# Editing a minibinder against an L,D-TPase catalytic domain-containing protein

The target is an L,D-TPase catalytic domain-containing protein from Hyphomicrobiales.

Target sequence: MNLRLISAVLAACLLAAGARAGETVSYDGGEEPGTVVVDTRSRTLVLVTGPDEAIAYDVAVGRPEEQWTGVVYVGRKSEWPSWSPTAAMRRRDPKLPALVPGGPGNPLGARALYLFADGGDTSYRIHGTNAPRSIGREASSGCIRMRNADVEELYGRVGRGTLVVVR

Starting binder sequence: MSDTREALRELLRLLKRYGSPKIKAILSALTPEQIERLIRRLSPKAVARYMRSFRRALERFPDEPSIIRAYADAIAMRILAALQ

A model of the two together, with the target as the first chain:
């Protein structure tokens, strides 16, 4: 899935480094209020709240070889989701159980927003984490990680059909 | 209410035209009772906002069918959430 959005001015959102529980910032990217924008270069997620305003959060994004861009949307939401490791993950760590229930040991953390394209699940998520030291890094296999407090706040502000732009 | 009904019908027509096959099938299967529930639950302002958002996307991305499809699917999902 390829992002083909015309270049927009994002300079304001790049100033929102290090926020804990989302920080209101100036934003001039042109997306409509209610849109989530993830900038993989700056490892920042914003929720657009007005024509010149957004709430910014630090995120972890995919490792360089596993990053993606595109326009997707929230298709499903879950509080304290359970998690099933992939077969590849289990090959790398055979001690991983087939299912991890929701809770502090779960790599999805407190919330998950499930990203859909073309009417179906992309397998990408915006989710919490059990590894908050990874926030701000290119550390995932393509999912967007947030601190649990941050994803709880975002989760309360967005619903199914929220547009998500990853660039 | 008649304004909301006409606007919703037009919006649904556009979303079926540009949405993914799965979303088109879901929208095409809406019953008259579900349409009436949408009319009661969606404000005229919300329908107008969705229409403006989609028309703006069409203007901004005329040669990007995958982006237009994402916008259509996202708006459809917001509309369908009102049925719950």
């Amino acid at each position: 899935m390829n992002l083909r959005l015309i270049s927009a001015v994002l300079a304001a959102c790049l100033l929102a480094a290090g926020a804990r529980a989302g920080e209101t910032v100036s934003y001039d990217g042109g997306e409509e209020p209610g849109t989530v924008v993830v900038d993989t270069r700056s490892r920042t997620l914003v929720l657009v709240t007005g024509p010149d305003e957004a709430i910014a959060y630090d995120v972890a994004v995919g490792r360089p070889e596993e990053q993606w861009t595109g326009v997707v949307y929230v298709g499903r939401k879950s509080e304290w989701p359970s998690w099933s490791p992939t077969a590849a993950m289990r090959r790398r760590d055979p001690k991983l159980p087939a299912l991890v229930p929701g809770g502090p040991g779960n790599p999805l953390g407190a919330r998950a927003l499930y990203l859909f394209a073309d009417g179906g699940d992309t397998s990408y998520r915006i989710h919490g984490t059990n590894a908050p030291r990874s926030i701000g890094r290119e550390a995932s296999s393509g999912c967007i990680r947030m601190r649990n407090a941050d994803v709880e706040e975002l989760y309360g502000r967005v619903g199914r059909g929220t547009l998500v732009v990853v660039r | 209410m008649s304004d909301t009904r006409e606007a919703l019908r037009e919006l649904l027509r556009l979303l079926k035209r540009y949405g993914s096959p799965k979303i088109k099938a879901i929208l095409s299967a809406l019953t008259p009772e579900q349409i009436e529930r949408l009319i009661r639950r969606l404000s005229p302002k919300a329908v107008a906002r969705y229409m403006r958002s989609f028309r703006r996307a069409l203007e901004r991305f005329p040669d990007e069918p995958s982006i237009i499809r994402a916008y259509a699917d996202a708006i459809a999902m917001r509309i369908l959430a009102a049925l719950q």

All structures and binding outcomes described here came from computer predictions, and none was measured in an experiment.

Round 1. The starting design received F61->V + A70->Y. Binder F61, in a loop, had no steady contact with the target, while A70, in helix 5, rested against target V71. The pair was predicted to diminish binding sharply, and the variant could not be placed on the target with confidence. Tyrosine may have been too large for the space beside the target's strand, or losing the phenylalanine ring may have unsettled the binder's own fold. With both changed at once, neither could be blamed alone.

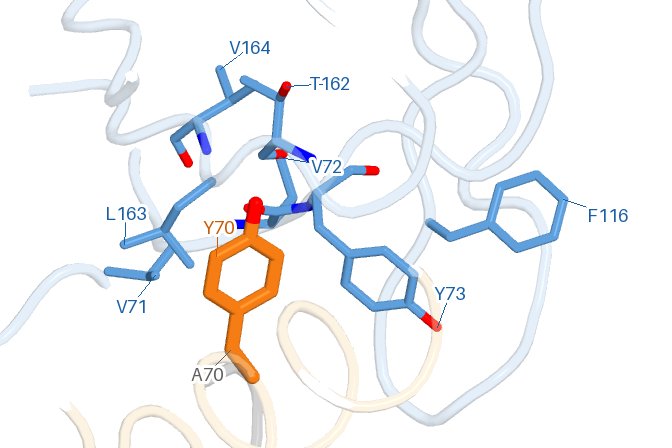
A70->Y laid onto the earlier design's pose near target V71, V72, Y73 and L163, with the old side chain in gray, the new one in orange and target residues in blue. The close-ups each come from a single predicted structure, whose polar contacts are dashed; a bond that most other predictions lack is treated as absent in the text.

Round 2. The single edit D73->L replaced a helix 5 aspartate that lay against target Y73 and hydrogen-bonded to the backbone of target G119. The modelled interaction got much weaker, with no reliable bound arrangement. Leucine is close to aspartate in size and shape but has no charge and cannot form side-chain hydrogen bonds. This spot beside the target's loop therefore seemed to need polar chemistry as well as a good fit.

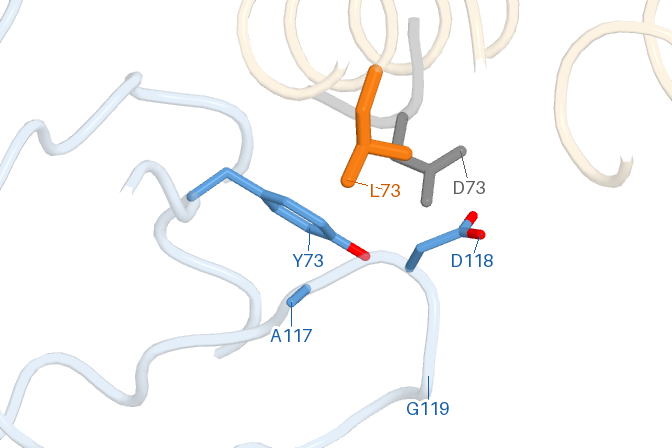
D73->L beside target Y73, A117, D118 and G119.

Round 3. One position further along helix 5, A74->W exchanged an alanine that nestled against target Y73 and G161 for the largest amino acid. This was predicted to be very harmful, and the binder's position became uncertain. An alanine touching a glycine usually means that the two backbones approach closely, so there was probably no room for a tryptophan ring.

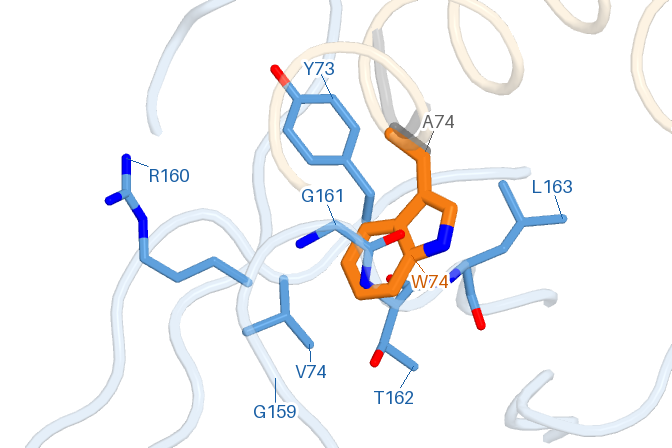
A74->W laid onto the earlier design's pose, with target Y73, R160, G161 and L163.

Round 4. Two aromatic residues came in with S53->Y + D73->F. Binder S53, in helix 4, had hydrogen-bonded to target E32, and binder D73 had touched target Y73 and G119. Predicted binding fell steeply, leaving no trustworthy complex to inspect. Phenylalanine, like leucine in round 2, removed the polar group at position 73, which may have been enough to explain the loss. The effect of the tyrosine could not be separated out.

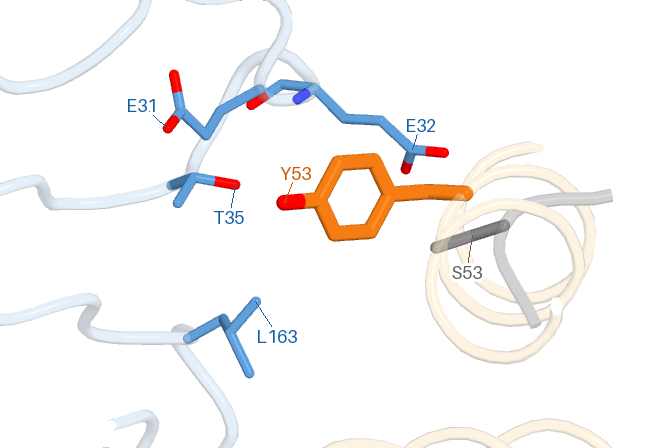
S53->Y laid onto the earlier design's pose, near target E31, E32 and T35.

Round 5. Next came K22->E + F61->V. The lysine, in binder helix 2, leaned on target G119, whereas F61 had no lasting target contact. The modelled interaction became far weaker and did not settle into a dependable pose. Glutamate put a negative charge near the loop carrying target D118, where repulsion was plausible. However, F61->V had also been present in round 1, so it remained a possible cause of both results.

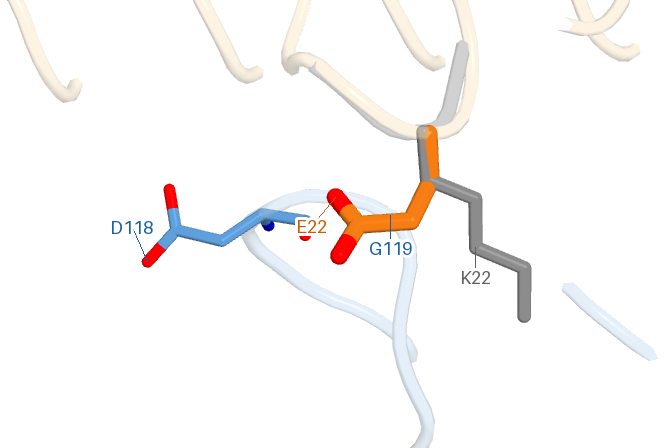
K22->E next to target D118 and G119.

Round 6. R60->L + R78->D removed two binder arginines. R60, in helix 4, only grazed target G30, but R78, in helix 5, lay against target G161 and hydrogen-bonded to its backbone. Together the edits were predicted to be strongly harmful, and no convincing binding arrangement emerged. Arginine can reach a backbone carbonyl and donate a hydrogen bond, which the short, negative aspartate cannot do. That made position 78 the likelier cause, although R60->L was not tested alone.

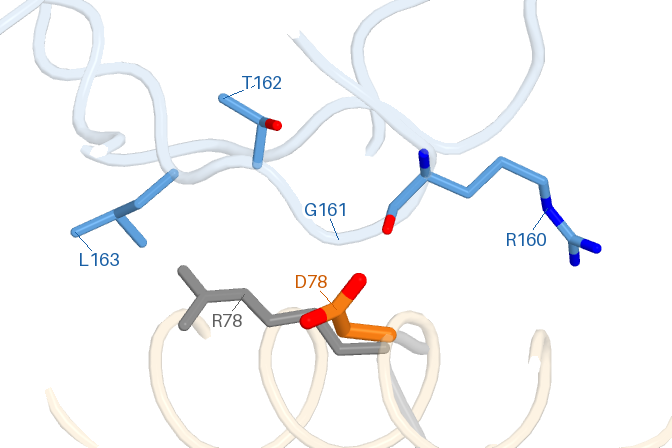
R78->D laid onto the earlier design's pose, with target R160, G161, T162 and L163.

Round 7. In S20->Y + R56->T, the first edit changed a binder loop serine that touched target D118, and the second a helix 4 arginine that brushed target G30 and E32. A large drop in binding was predicted, with the binder's placement left in doubt. Tyrosine may have crowded the target's loop, while threonine gave up a long, positive side chain near an acidic residue. Either or both could have mattered.

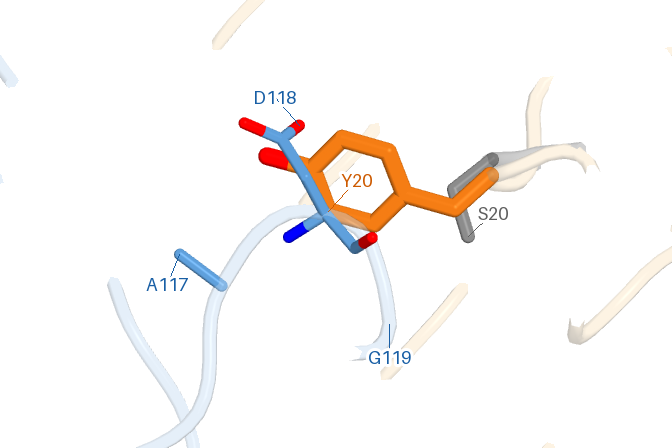
S20->Y laid onto the earlier design's pose beside target A117, D118 and G119.

Round 8. F61->R + R78->M again altered the loop phenylalanine, which had no regular target partner, and the arginine bonded to the backbone of target G161. The combination was predicted to diminish binding greatly. The binder shifted on the target, and its new R61 sat close to target R167, a like charge. Binder M78 packed against target R160 and G161 but could not keep the hydrogen bond. Elsewhere, binder M77 lost its contacts with those two residues and S53 lost its bond to target E32, although binder R56 came to rest on E32. Charge repulsion and the missing backbone bond probably both contributed.

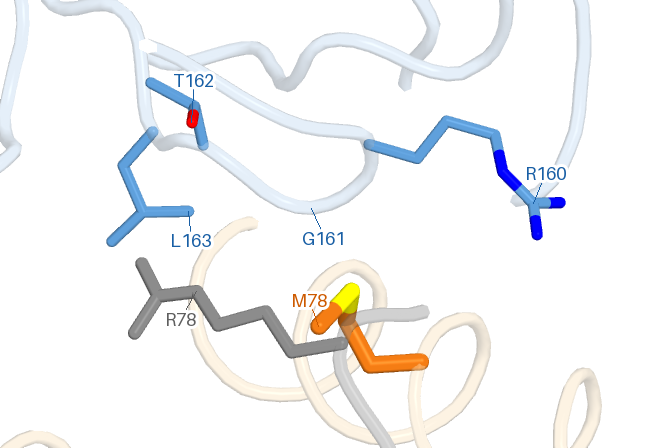
R78->M alongside target R160, G161, T162 and L163.

Round 9. S53->Y + A74->H enlarged two small binder residues, the serine bonded to target E32 and the alanine touching target Y73 and G161. The modelled interaction weakened severely, and no bound pose could be trusted. As with tryptophan in round 3, a ring at position 74 probably did not fit. S53->Y had now appeared twice, each time with another suspect edit, so its own effect remained unknown.

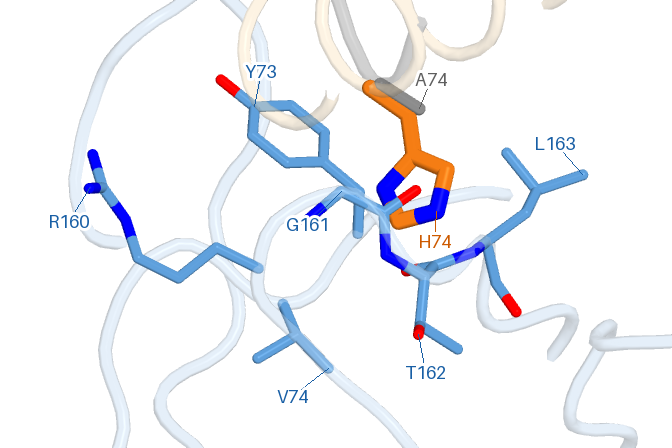
A74->H laid onto the earlier design's pose, near target Y73, R160, G161 and L163.

Round 10. Both edits in R69->F + R78->K lay in helix 5, where R69 formed a salt bridge with target D118 and R78 bonded to the backbone of target G161. They were predicted to be harmful, though less so than the earlier edits. Binder F69 made only glancing contact with D118, and K78 still lay against G161 but without the hydrogen bond. Losing two polar links was the likely reason, and keeping a positive charge at position 78 had not preserved its bond. The starting design remained the best design so far.

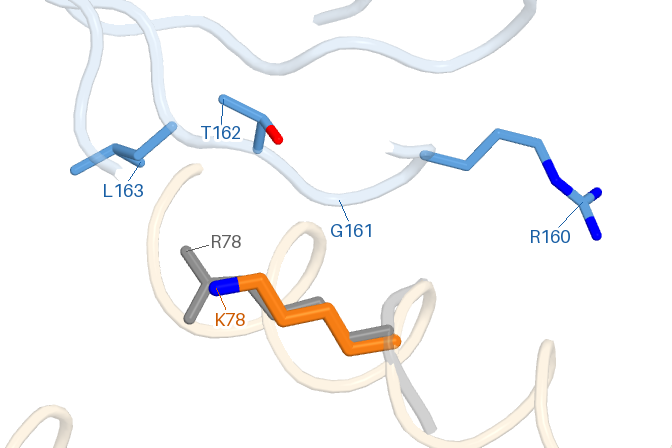
R78->K with target R160, G161, T162 and L163.

Round 11. K22->N + E64->K changed the helix 2 lysine that leaned on target G119 and a binder loop glutamate with no steady target contact. This pair was predicted to boost binding. Binder N22 hydrogen-bonded to the backbone of G119, while K64 made no lasting contact. A short, neutral amide plausibly suited the exposed backbone of a glycine, although the charge reversal at position 64 could also have helped indirectly. Both edits were carried forward in the new best design so far.

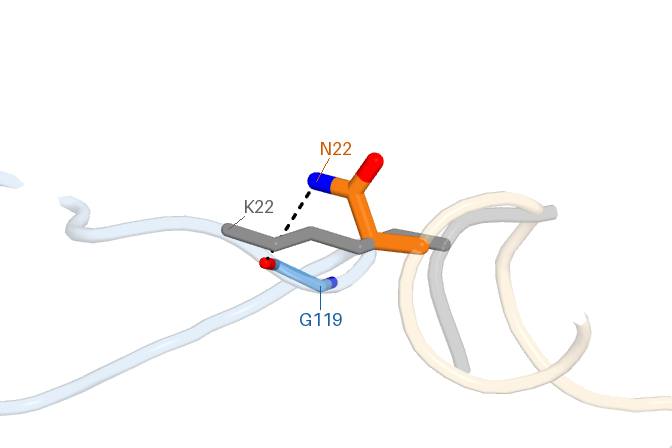
K22->N beside target G119.

Round 12. L15->H was made on that design, at a helix 1 position with no consistent contact with the target. The modelled interaction got stronger. Binder H15 did not engage the target either, but N22 gained packing against target G119, while binder S20 lost its contact with target D118 and S53 its bond to target E32. These contacts did not clearly explain the gain, which may have come from a small rearrangement within the binder. H15 was kept.

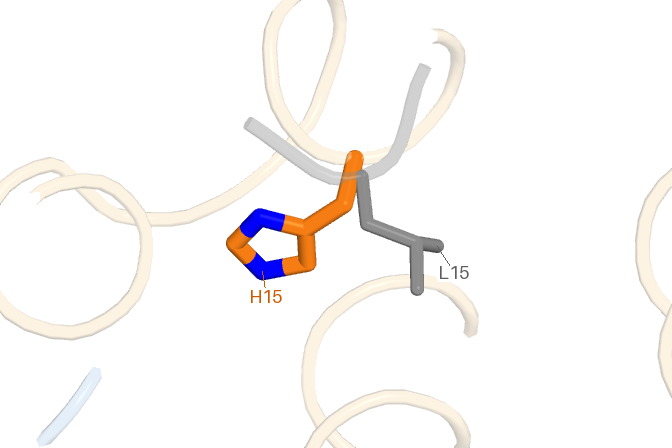
L15->H, with no target residue close enough to be drawn.

Round 13. R56->A + D73->Q followed. In the best design so far, binder R56 now formed a salt bridge with target E32, and binder D73 lay against target Y73 without its earlier bond to G119. The edits were predicted to be highly harmful, and the variant had no reliable position on the target. Alanine could not maintain the salt bridge, and glutamine, though polar, lacked aspartate's charge and was longer. Either loss might have been responsible, and neither edit was kept.

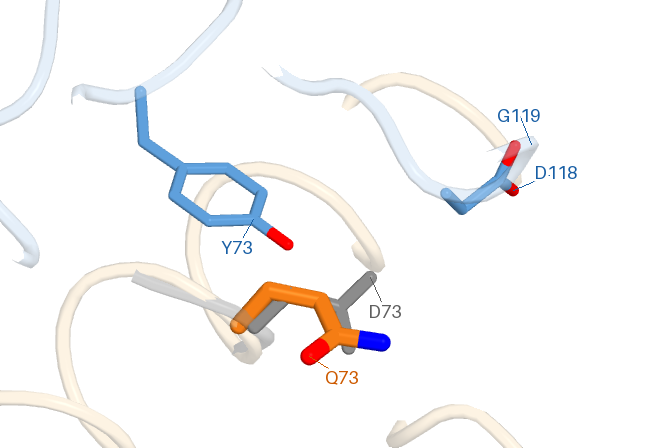
D73->Q near target Y73, D118 and G119.

Round 14. D73->E kept the charge but added one carbon to the binder side chain resting on target Y73. Binding was predicted to diminish. Binder E73 actually made more contacts, packing against target Y73 and D118 and hydrogen-bonding to Y73 and to the backbones of D118 and G119. Meanwhile, binder S20 and N22 both lost their bonds to the G119 backbone, and N22 lost its packing there too. The longer side chain seemed to have displaced its neighbors from the loop, showing how a local gain can cost more elsewhere. Aspartate was retained.

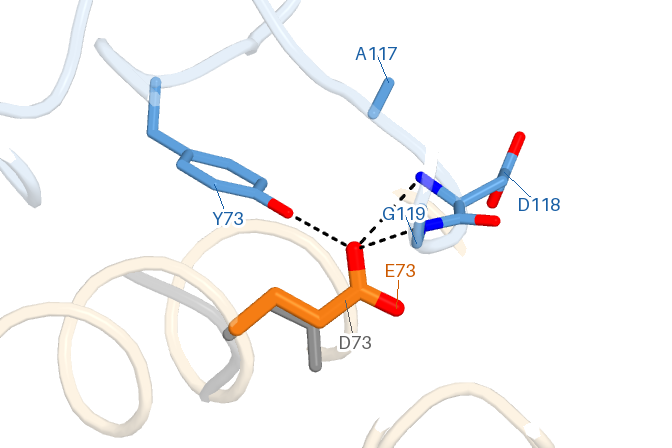
D73->E among target Y73, A117, D118 and G119.

Round 15. A70->V + A81->N changed two helix 5 alanines, the first resting on target V71 and the second just reaching target R160. The result was a stronger modelled interaction. Binder V70 packed against target V71, V72 and A117, and N81 hydrogen-bonded to the backbone of R160. Valine probably filled a small hydrophobic space that tyrosine may have overfilled in round 1, while asparagine added a polar link further along the helix. Their separate contributions were unknown, and both were kept.

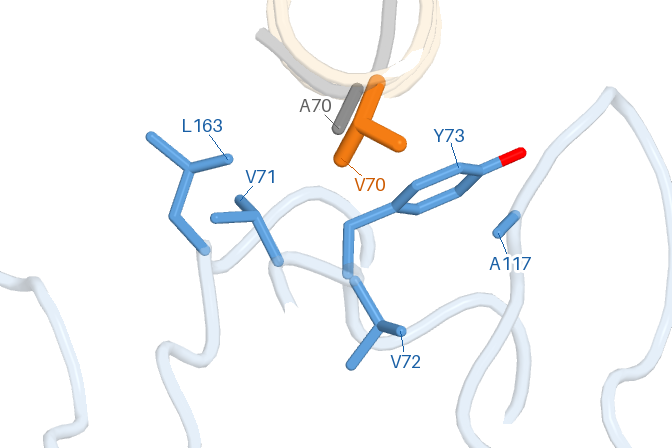
A70->V with target V71, V72, Y73, A117 and L163.

The best design overall came from round 15 and carried L15->H + K22->N + E64->K + A70->V + A81->N. It was predicted to bind far better than the starting design, with a confidently modelled interface.

Final binder sequence: MSDTREALRELLRLHKRYGSPNIKAILSALTPEQIERLIRRLSPKAVARYMRSFRRALERFPDKPSIIRVYADAIAMRILNALQ

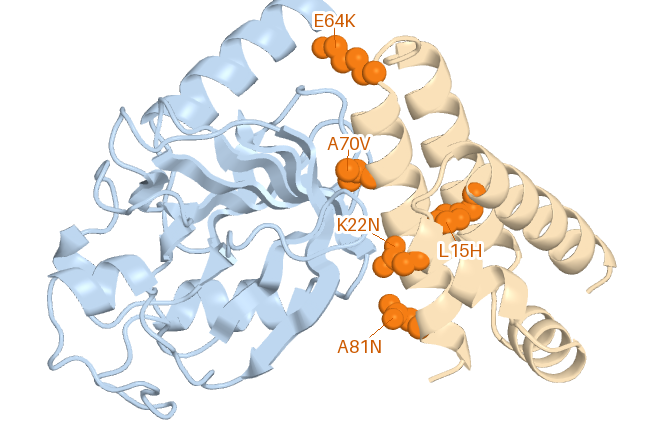
The whole final complex, with the target in pale blue, the binder in pale orange and the side chains that differ from the start as orange spheres.

For this target, the predictions favored a helix lying closely against the strands that carry target V71, Y73, G161 and L163. Binder I67, V70, Y71, A74 and M77 supplied the hydrophobic packing. Position 70 suited a compact, branched side chain, and position 74 did best as alanine. Binder position 73, against target Y73, favored aspartate: every uncharged replacement came with a large predicted loss, and the longer glutamate with a more moderate one.

Around that core, the predictions favored polar links to the target's loops and backbone. Binder R56 and R69 paired with target E32 and D118, and R56 also bonded to the backbone of target G30. Binder R78 and N81 bonded to the backbones of target G161 and R160, while the small, neutral S20 and N22 shared the backbone of target G119.

The predictions argued against bulky rings at binder position 74 and against lengthening or neutralizing binder D73. Less certainly, because those edits came in pairs, they disfavored rings at binder positions 20, 53 and 70, an acid at 22, and replacing R56, R69 or R78. Residues away from the interface also deserved attention, since L15->H improved predicted binding and every variant lacking binder F61 was predicted to bind much more weakly.